# Mutating a nanobody against an L-shaped tail fiber protein

The target is the L-shaped tail fiber protein of an unclassified Yonginvirus, possibly just one domain of it.

Target sequence: MSILQHSKGATFNYVFDIPDTIGNGFFRKWKATAQIRKANNNLPSGMIAQLQCYWTNESTTKQLVLSHDLTDNWPVGLAEFDVLFESVDGQSMRSSIMPVQIVRGVTQR

Starting nanobody, numbered sequentially like the target: DVQLQESGGGLVQAGGSLRLSCAASGSTSGISIMGWWRQAPGKEREFVARISKKGTTDLADSVKGRFTISIDSAENTLALQMNRLKPEDTAVYYCFAWDGQFYWGQGTQVTVSS

In silico complex, binder last:
């Protein structure tokens, strides 16, 4: 399996599929948040972006879209992201860490 | 190490009611969410209802207003009251629990005839 690649300056867009072992609709009314960070960097300077999170269908909660429009300033190198799901009562679930190789763009405006 | 045992399934006419129960045993103190999923033949498993240890509930839109989820903490028993049943509610109903990982029961068949 190859590592996800992102060309800086393009819209970042990733579709996260919820495993079928979690029944459709389970995450209704849960808050999903996601960050992309420089790999293995817990410092504030490792933060690349807060990703937008939305479901393709809010009733089924099967596919979560993670996106960020402006990536021109993203650093070239290995990055990673995950998703944190939180219920109103404070239960949380976390996705696996997803590595992303951020590369430069060639074509200029 | 949680064991779940469902009961209360069966055959009922449309418009009727059933009450499902799920007894949890084993290492239950860590459970923070319990609920019900269902699976009809040829369909994906579908969320029906959940309840948290703080009593917060959520139900699928298709059953809201007809189904009620509750838990009796003294008996460690989850219940699903199903009213105004429709043929579309026909499925195997699975109890689930979550303590950081999911546990399932073996399922109980609910069949709603017209």
């Amino acid at each position: 399996m190859s590592i996800l690649q992102h060309s800086k300056g393009a819209t970042f867009n990733y579709v996260f599929d919820i495993p079928d072992t979690i029944g459709n609709g389970f995450f209704r009314k849960w808050k999903a948040t996601a960050q992309i960070r420089k790999a293995n960097n817990n410092l504030p300077s490792g933060m690349i972006a807060q990703l937008q999170c939305y479901w393709t269908n809010e009733s089924t909660t099967k596919q979560l879209v993670l996106s960020h429009d402006l990536t021109d300033n993203w650093p070239v190198g290995l990055a990673e992201f995950d998703v944190l799901f939180e219920s109103v009562d404070g239960q949380s679930m976390r996705s696996s860490i997803m590595p992303v190789q951020i590369v430069r763009g060639v074509t200029q405006r | 190490d949680v064991q779940l045992q469902e009961s209360g399934g069966g055959l009922v006419q449309a418009g009727g009611s059933l009450r499902l129960s799920c007894a949890a045993s084993g290492s239950t103190s860590g459970i923070s969410i319990m609920g019900w999923w269902r699976q009809a033949p040829g369909k994906e498993r579908e969320f029906v209802a959940r309840i948290s240890k703080k009593g917060t509930t959520d139900l699928a839109d298709s059953v809201k207003g007809r189904f009620t989820i509750s838990i009796d903490s003294a008996e460690n028993t989850l219940a699903l009251q199903m009213n105004r049943l429709k043929p579309e509610d026909t499925a195997v109903y699975y109890c689930f629990a979550w303590d950081g990982q999911f546990y399932w029961g073996q399922g109980t068949q609910v069949t709603v005839s017209s």

All structures and outcomes here come from computer predictions of the interface, not from measurements.

1. What do I33L and G100S do to the starting binder, our first reference? Its Ile33, in CDR1, rests against the target's Trp30 and Gln91, while Gly100, in CDR3, has no lasting contact. Predicted affinity rises, and this design becomes the reference. Leu33 lies against the target's Phe26, and the binder's Ser32 gains a hydrogen bond to target Gln91, though binder Asp58 loses its salt bridge to target Arg28. Ser100 makes no steady contact, so leucine's fit is the likelier cause, but the two mutations are not separated.

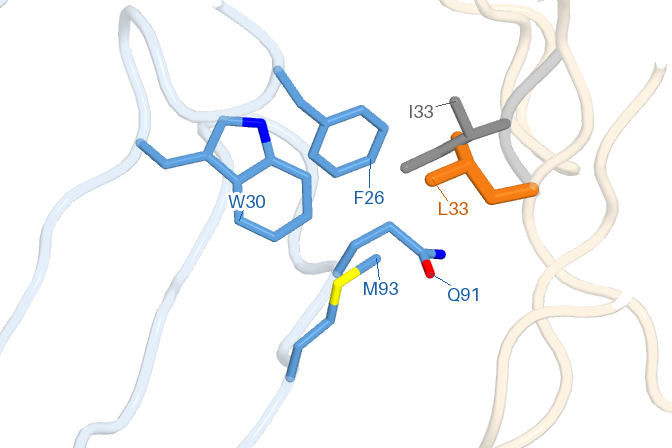
I33L beside target Phe26, Trp30, Gln91 and Met93, with the old side chain gray, the new one orange and target residues blue. Only one of the repeated predictions is pictured each time, with dashes for its possible hydrogen bonds; the description keeps to bonds found in a majority of the models.

2. How does the binder respond to F96P and W98F in CDR3, where Phe96 touches the target's Phe26 and Trp98 its Met93? The variant ranks worse, so the reference stays. Phe98 still meets target Met93, but Pro96 has no stable partner, and the binder shifts, pulling its Trp37 off target Ile22 and Gly23. Proline probably cannot replace the contact between two aromatic rings.

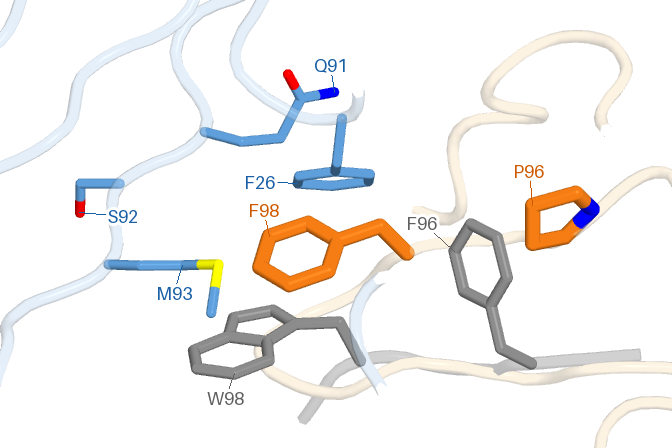
F96P and W98F with target Phe26, Gln91 and Met93.

3. What about F96Y with F102V? The binder's Phe96 leans on target Phe26, and its Phe102, also in CDR3, lies across target Ile22, Phe26 and Met93. Computed binding goes down sharply, and the pair is dropped. No reliable binding position emerges, so new contacts cannot be read. Valine may be too short to cover this nonpolar patch, and tyrosine's hydroxyl may be costly to bury.

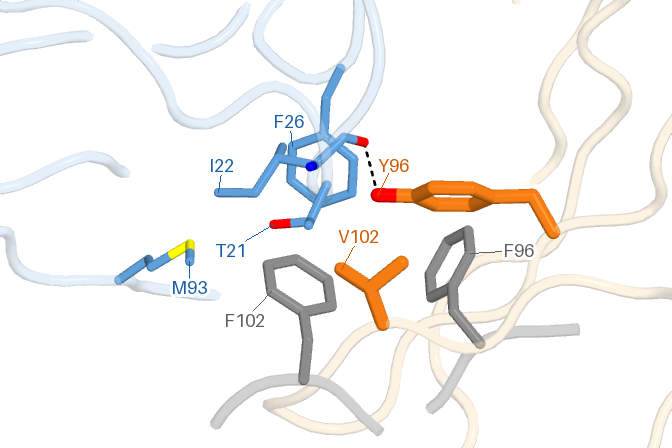
F96Y and F102V near target Ile22, Phe26 and Met93.

4. In CDR2, the binder's Ser52 hydrogen-bonds to the target's Asp89, and its Asp58 forms a salt bridge with the target's Lys29. Where do S52Q and D58Y lead? They bring a large predicted loss and are not kept. The binder's placement is uncertain, but tyrosine cannot supply the charge that pairs with lysine, and glutamine may be too long for serine's place.

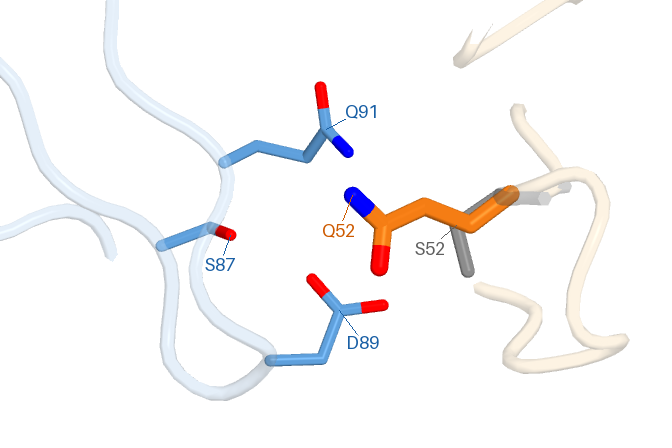
S52Q overlaid on the reference pose, near target Ser87, Asp89 and Gln91.

5. What follows from S32H and S52K, which replace binder serines that hydrogen-bond to target Gln91 and Asp89, respectively? Predicted affinity falls steeply, leaving the reference unchanged. The model finds no convincing complex. Lysine might seem a natural partner for aspartate, but opposite charges help only when the geometry suits, and either larger side chain could crowd the target.

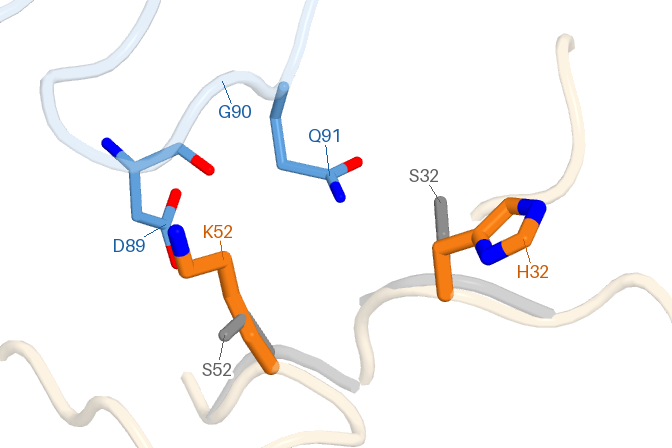
S32H and S52K overlaid on the reference pose, beside target Asp89, Gly90 and Gln91.

6. Suppose L33I restores the original isoleucine, alongside Q101K: what changes? The binder's Leu33 touches target Phe26, while Gln101, in CDR3, has no regular partner. This design ranks worse and is set aside. Ile33 also reaches Phe26 and Lys101 stays free, but the binder loses hydrogen bonds from Ser32 to target Gln91 and from Arg45 to the backbone of target Thr21. Together with round 1, this suggests that leucine seats the binder better than isoleucine, which branches nearer the backbone.

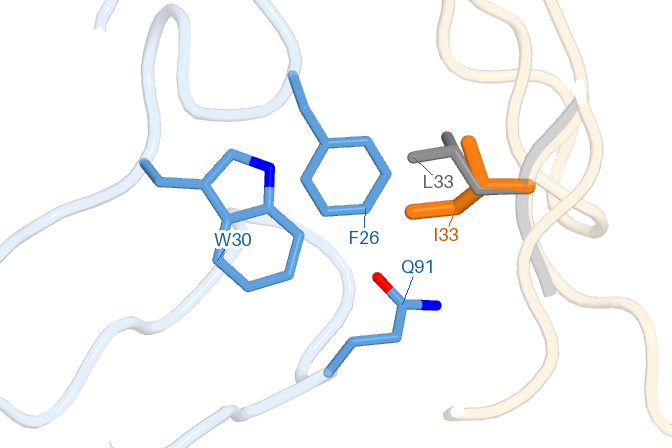
L33I with target Phe26, Trp30 and Gln91, the old binder overlaid on the new pose.

7. How do S32N, L33V and R50F fare together? The binder's Ser32 bonds to target Gln91, Leu33 meets target Phe26, and Arg50, in CDR2, lies against target Trp30 while hydrogen-bonding to the Phe26 backbone. The result is a heavy predicted loss, and none is retained. With no trustworthy pose, the cause is open: phenylalanine cannot make arginine's hydrogen bond, and valine shortens the reach toward the target's rings.

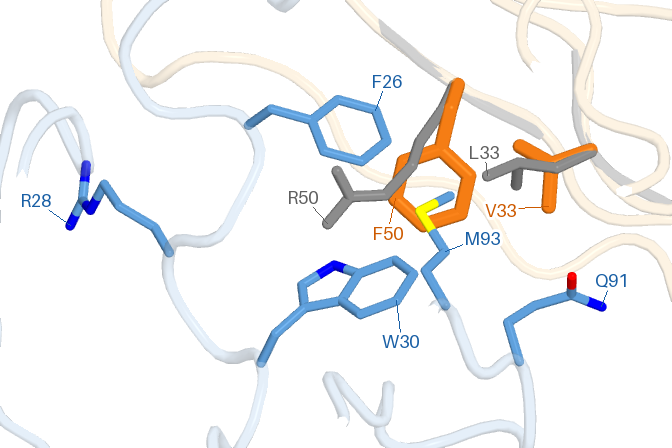
L33V and R50F overlaid on the reference pose, near target Phe26, Arg28 and Trp30.

8. What is the effect of W98F and F102M, given that binder Trp98 touches target Met93 and binder Phe102 covers target Ile22, Phe26 and Met93? Computed binding drops a long way, and the reference stands. Phe98 keeps its contact with Met93, but Met102 holds only Phe26. A flexible chain seems a poor substitute for a broad ring here, though the smaller ring at 98 may also contribute.

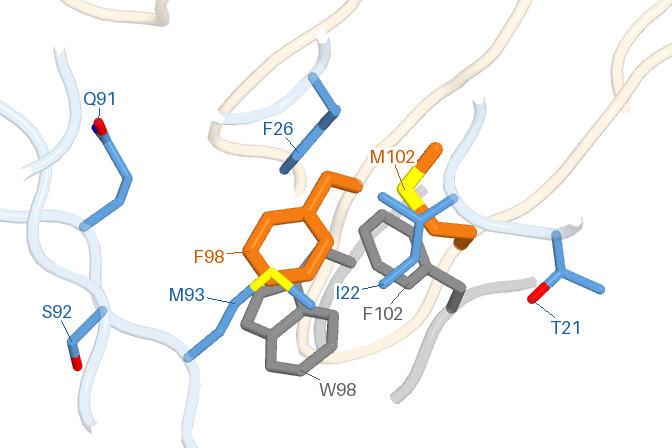
W98F and F102M with target Ile22, Phe26 and Met93.

9. Now consider S52P, F96S and F102N. The binder's Ser52 bonds to target Asp89, Phe96 and Phe102 both meet target Phe26, and Phe102 also reaches target Ile22 and Met93. Which way does the prediction move? The design ranks far worse and is discarded, with no dependable arrangement of the two proteins. Small polar residues probably leave the nonpolar patch uncovered, and proline removes serine's hydroxyl.

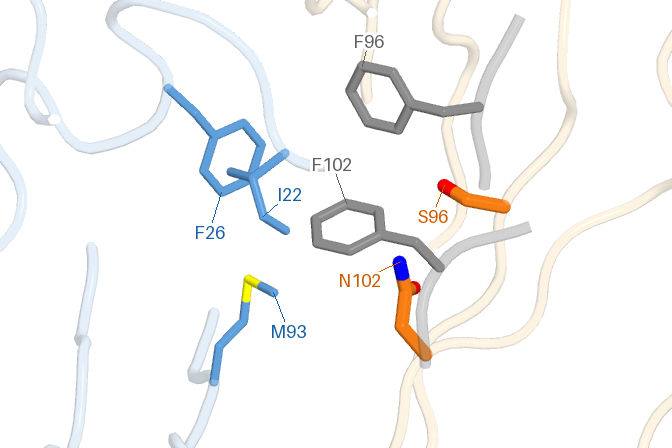
F96S and F102N near target Ile22, Phe26 and Met93.

10. What comes of S32G, R50K and D58N? Binder Ser32 bonds to target Gln91, Arg50 engages the target's Phe26 backbone and Trp30, and Asp58 pairs with target Lys29. Predicted affinity falls sharply, so the reference holds. The binder cannot be placed with confidence. Each modest-looking swap removes something that may matter: serine's hydroxyl, arginine's flat hydrogen-bonding tip or aspartate's charge.

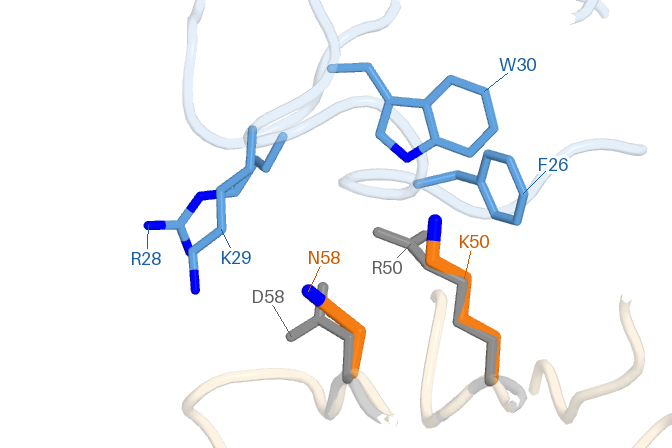
R50K and D58N overlaid on the reference pose, by target Phe26, Arg28, Lys29 and Trp30.

11. How does the binder take S52N and F96D, where Ser52 bonds to target Asp89 and Phe96 rests on target Phe26? A large predicted loss follows, and both mutations are left behind. No clear binding mode remains to inspect. Burying a charge against an aromatic ring is generally expensive, which makes Asp96 a plausible cause, though Asn52 is not cleared.

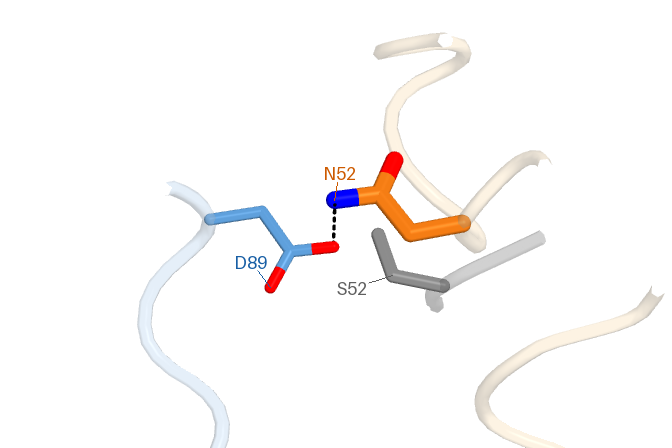
S52N beside target Asp89.

12. What happens with L33F, T56S and Q101R? The binder's Leu33 touches target Phe26, Thr56 in CDR2 both touches and hydrogen-bonds to target Asp89, and Gln101 has no lasting contact. Computed binding goes up, making this the new reference. Phe33 spans the target's Phe26, Trp30 and Gln91, Ser56 touches Asp89 without the hydrogen bond, and Arg101 stays free. The binder's Arg50 trades its bond to the Phe26 backbone for a salt bridge with Asp89, while binder Ser52 loses its bond to that aspartate. The wider aromatic contact and the new charge pair could both help, but no single mutation can be credited.

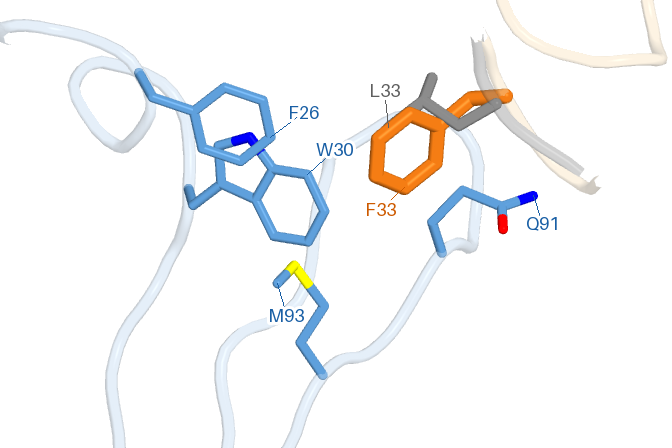
L33F with target Phe26, Trp30, Gln91 and Met93.

13. With binder Phe33 against target Phe26, Trp30 and Gln91, and binder Asp58 paired with target Lys29, what do F33I and D58L do? The variant ranks much worse and is not adopted. Its pose is too uncertain to interpret, but giving up both a broad ring and a charge partner may weaken two separate holds on the target.

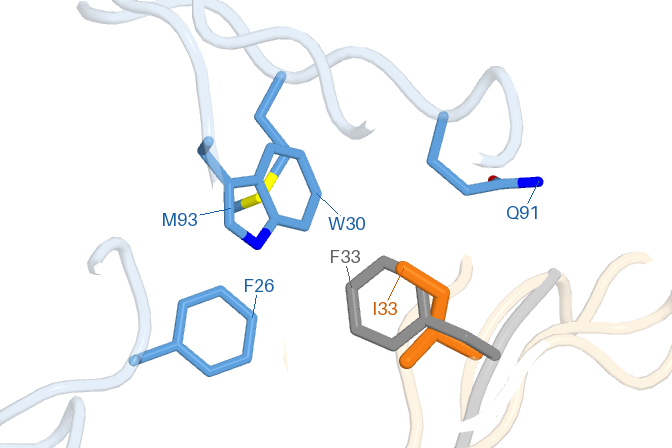
F33I overlaid on the reference pose, near target Phe26, Trp30 and Gln91.

14. What if F33L and W98L put leucine at both sites? The binder's Phe33 spans target Phe26, Trp30 and Gln91, and its Trp98 meets target Met93. Predicted affinity falls a great deal, and the reference is kept. Leu98 still touches Met93, but Leu33 only grazes the ring's former partners, and binder Arg50 loses its salt bridge to target Asp89. Leucine served at 33 earlier, but it apparently fills the space less well than phenylalanine, and shrinking Trp98 may add to the cost.

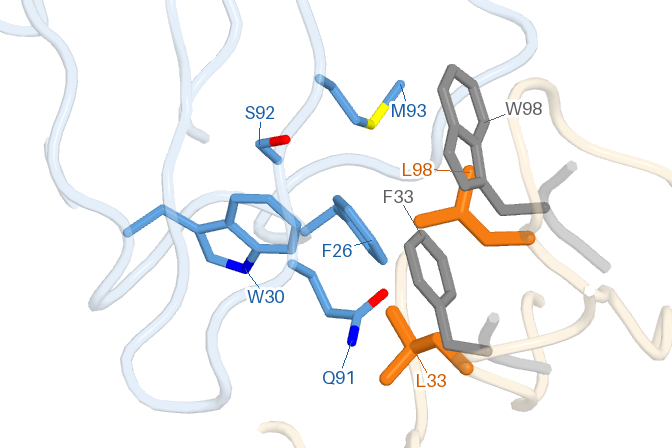
F33L and W98L with target Phe26, Trp30, Gln91 and Met93.

15. How does CDR2 respond to R50Y, S52D and S56R? Binder Arg50 lies on target Phe26 and Trp30 and pairs with target Asp89, which Ser56 touches and Ser52 only brushes. The predicted loss is large, and the set is rejected. No credible pose is found. Arg50's salt bridge is no longer possible, Asp52 may repel Asp89, and moving the positive charge to 56 apparently does not compensate.

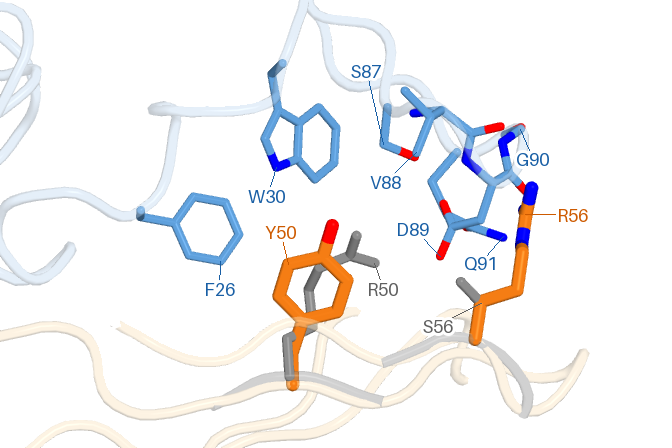
R50Y and S56R overlaid on the reference pose, near target Phe26, Trp30 and Asp89.

16. And R50E with S52Y? The binder's Arg50 links the target's Phe26, Trp30 and Asp89, while Ser52 sits just at the edge of Asp89. Computed binding goes down steeply, so nothing is carried forward. The model does not settle on a complex. Glutamate probably turns attraction to Asp89 into repulsion, and tyrosine may be too bulky for position 52.

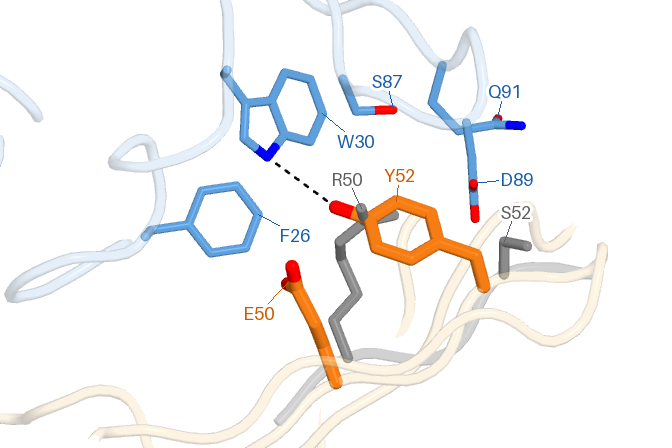
R50E and S52Y with target Phe26, Trp30 and Asp89.

17. Where do S52K, S56N and F102I take the design? Binder Ser56 touches target Asp89, Ser52 hardly does, and Phe102 covers target Ile22, Phe26 and Met93. It ranks far below the reference, which remains in place. The docking is unreliable, but the result fits earlier hints that 52 has little room and that a nonaromatic side chain cannot stand in for the ring at 102.

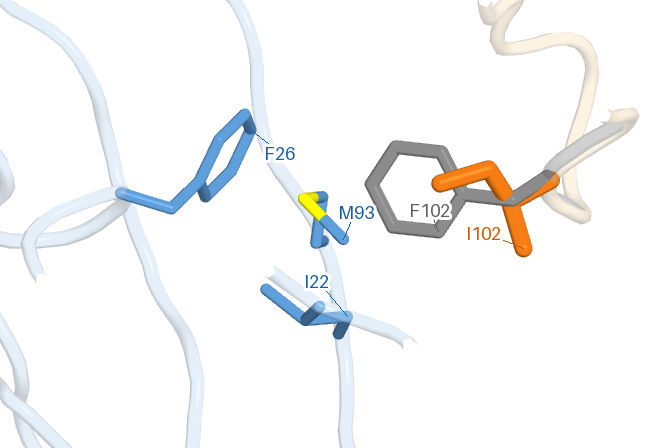
F102I overlaid on the reference pose, by target Ile22, Phe26 and Met93.

18. What difference do two hydroxyl groups make, in F96Y and F102Y? Both binder phenylalanines touch target Phe26, and Phe102 also meets target Ile22 and Met93. Predicted affinity drops sharply, and the phenylalanines stay. No well-supported pose results, although both rings survive. At least one site probably lacks the room or the polar partner that a hydroxyl needs.

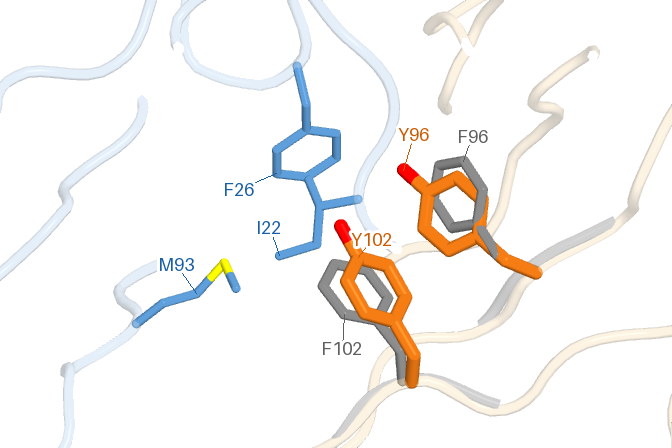
F96Y and F102Y overlaid on the reference pose, near target Ile22, Phe26 and Met93.

19. What do F33I and S56T, both returns to starting residues, bring? Binder Phe33 contacts target Phe26, Trp30 and Gln91, and Ser56 touches target Asp89. They bring a large predicted loss and are not kept. Thr56 regains its hydrogen bond to Asp89, but Ile33 scarcely reaches the target, and binder Ser32 loses its bond to target Gln91. The restored bond seems not to make up for the missing ring.

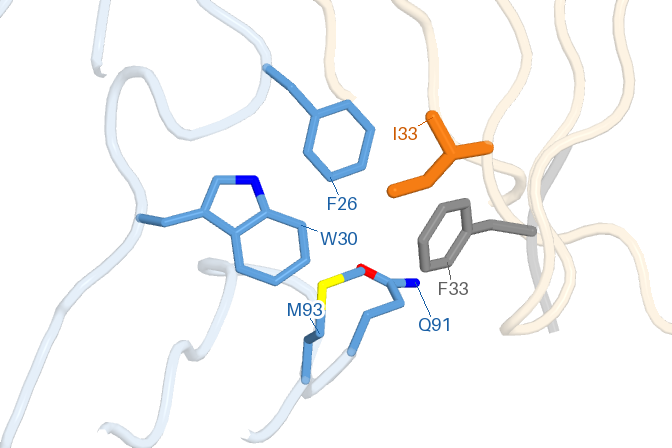
F33I with target Phe26, Trp30, Gln91 and Met93.

The best design overall comes from round 12 and differs from the start by I33F, T56S, G100S and Q101R. It ranks far better than the starting nanobody, and its predicted interface is moderately confident.

Final sequence: DVQLQESGGGLVQAGGSLRLSCAASGSTSGISFMGWWRQAPGKEREFVARISKKGSTDLADSVKGRFTISIDSAENTLALQMNRLKPEDTAVYYCFAWDSRFYWGQGTQVTVSS

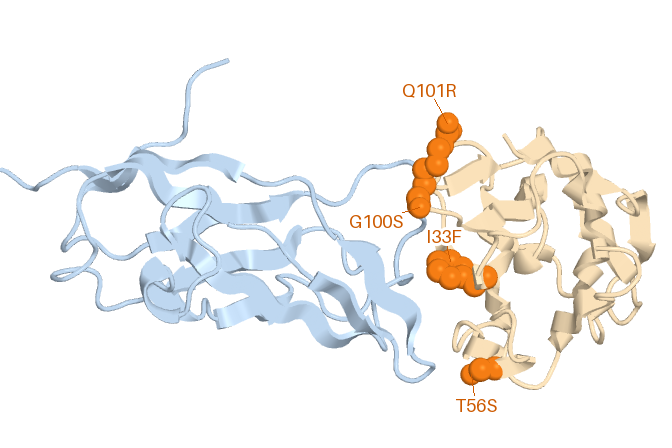
The whole final complex, with the target pale blue, the binder pale orange and the side chains that differ from the start as orange spheres.

What does this target want from a binder? The predictions favor aromatic cover for the target's Phe26 and the nearby Ile22, Trp30 and Met93, supplied by the binder's Phe33, Phe96, Trp98 and Phe102. At 33, designs with phenylalanine do best, followed by leucine. At 96 and 102, they favor phenylalanine itself over smaller, polar or hydroxyl-bearing replacements.

Around this patch, the predictions favor complementary charges: binder Arg50 with target Asp89, and binder Asp58 with target Lys29. They also favor small serines in the binder, at 32 to bond with target Gln91, and at 52 and 56 beside target Asp89. The binder's Ser100 and Arg101 make no steady contact, so their value is unclear. Its framework contributes too, with Trp37, Glu44, Arg45, Phe47 and Trp104 holding the target loop from Thr21 to Phe26 and Asp61 pairing with target Arg28, though these positions are never varied.

The predictions weigh against shrinking the rings, removing the charges at 50 and 58, or adding bulk at 32 and 52. Since every round combines mutations, these preferences are inferred from recurring patterns rather than from any position tested alone.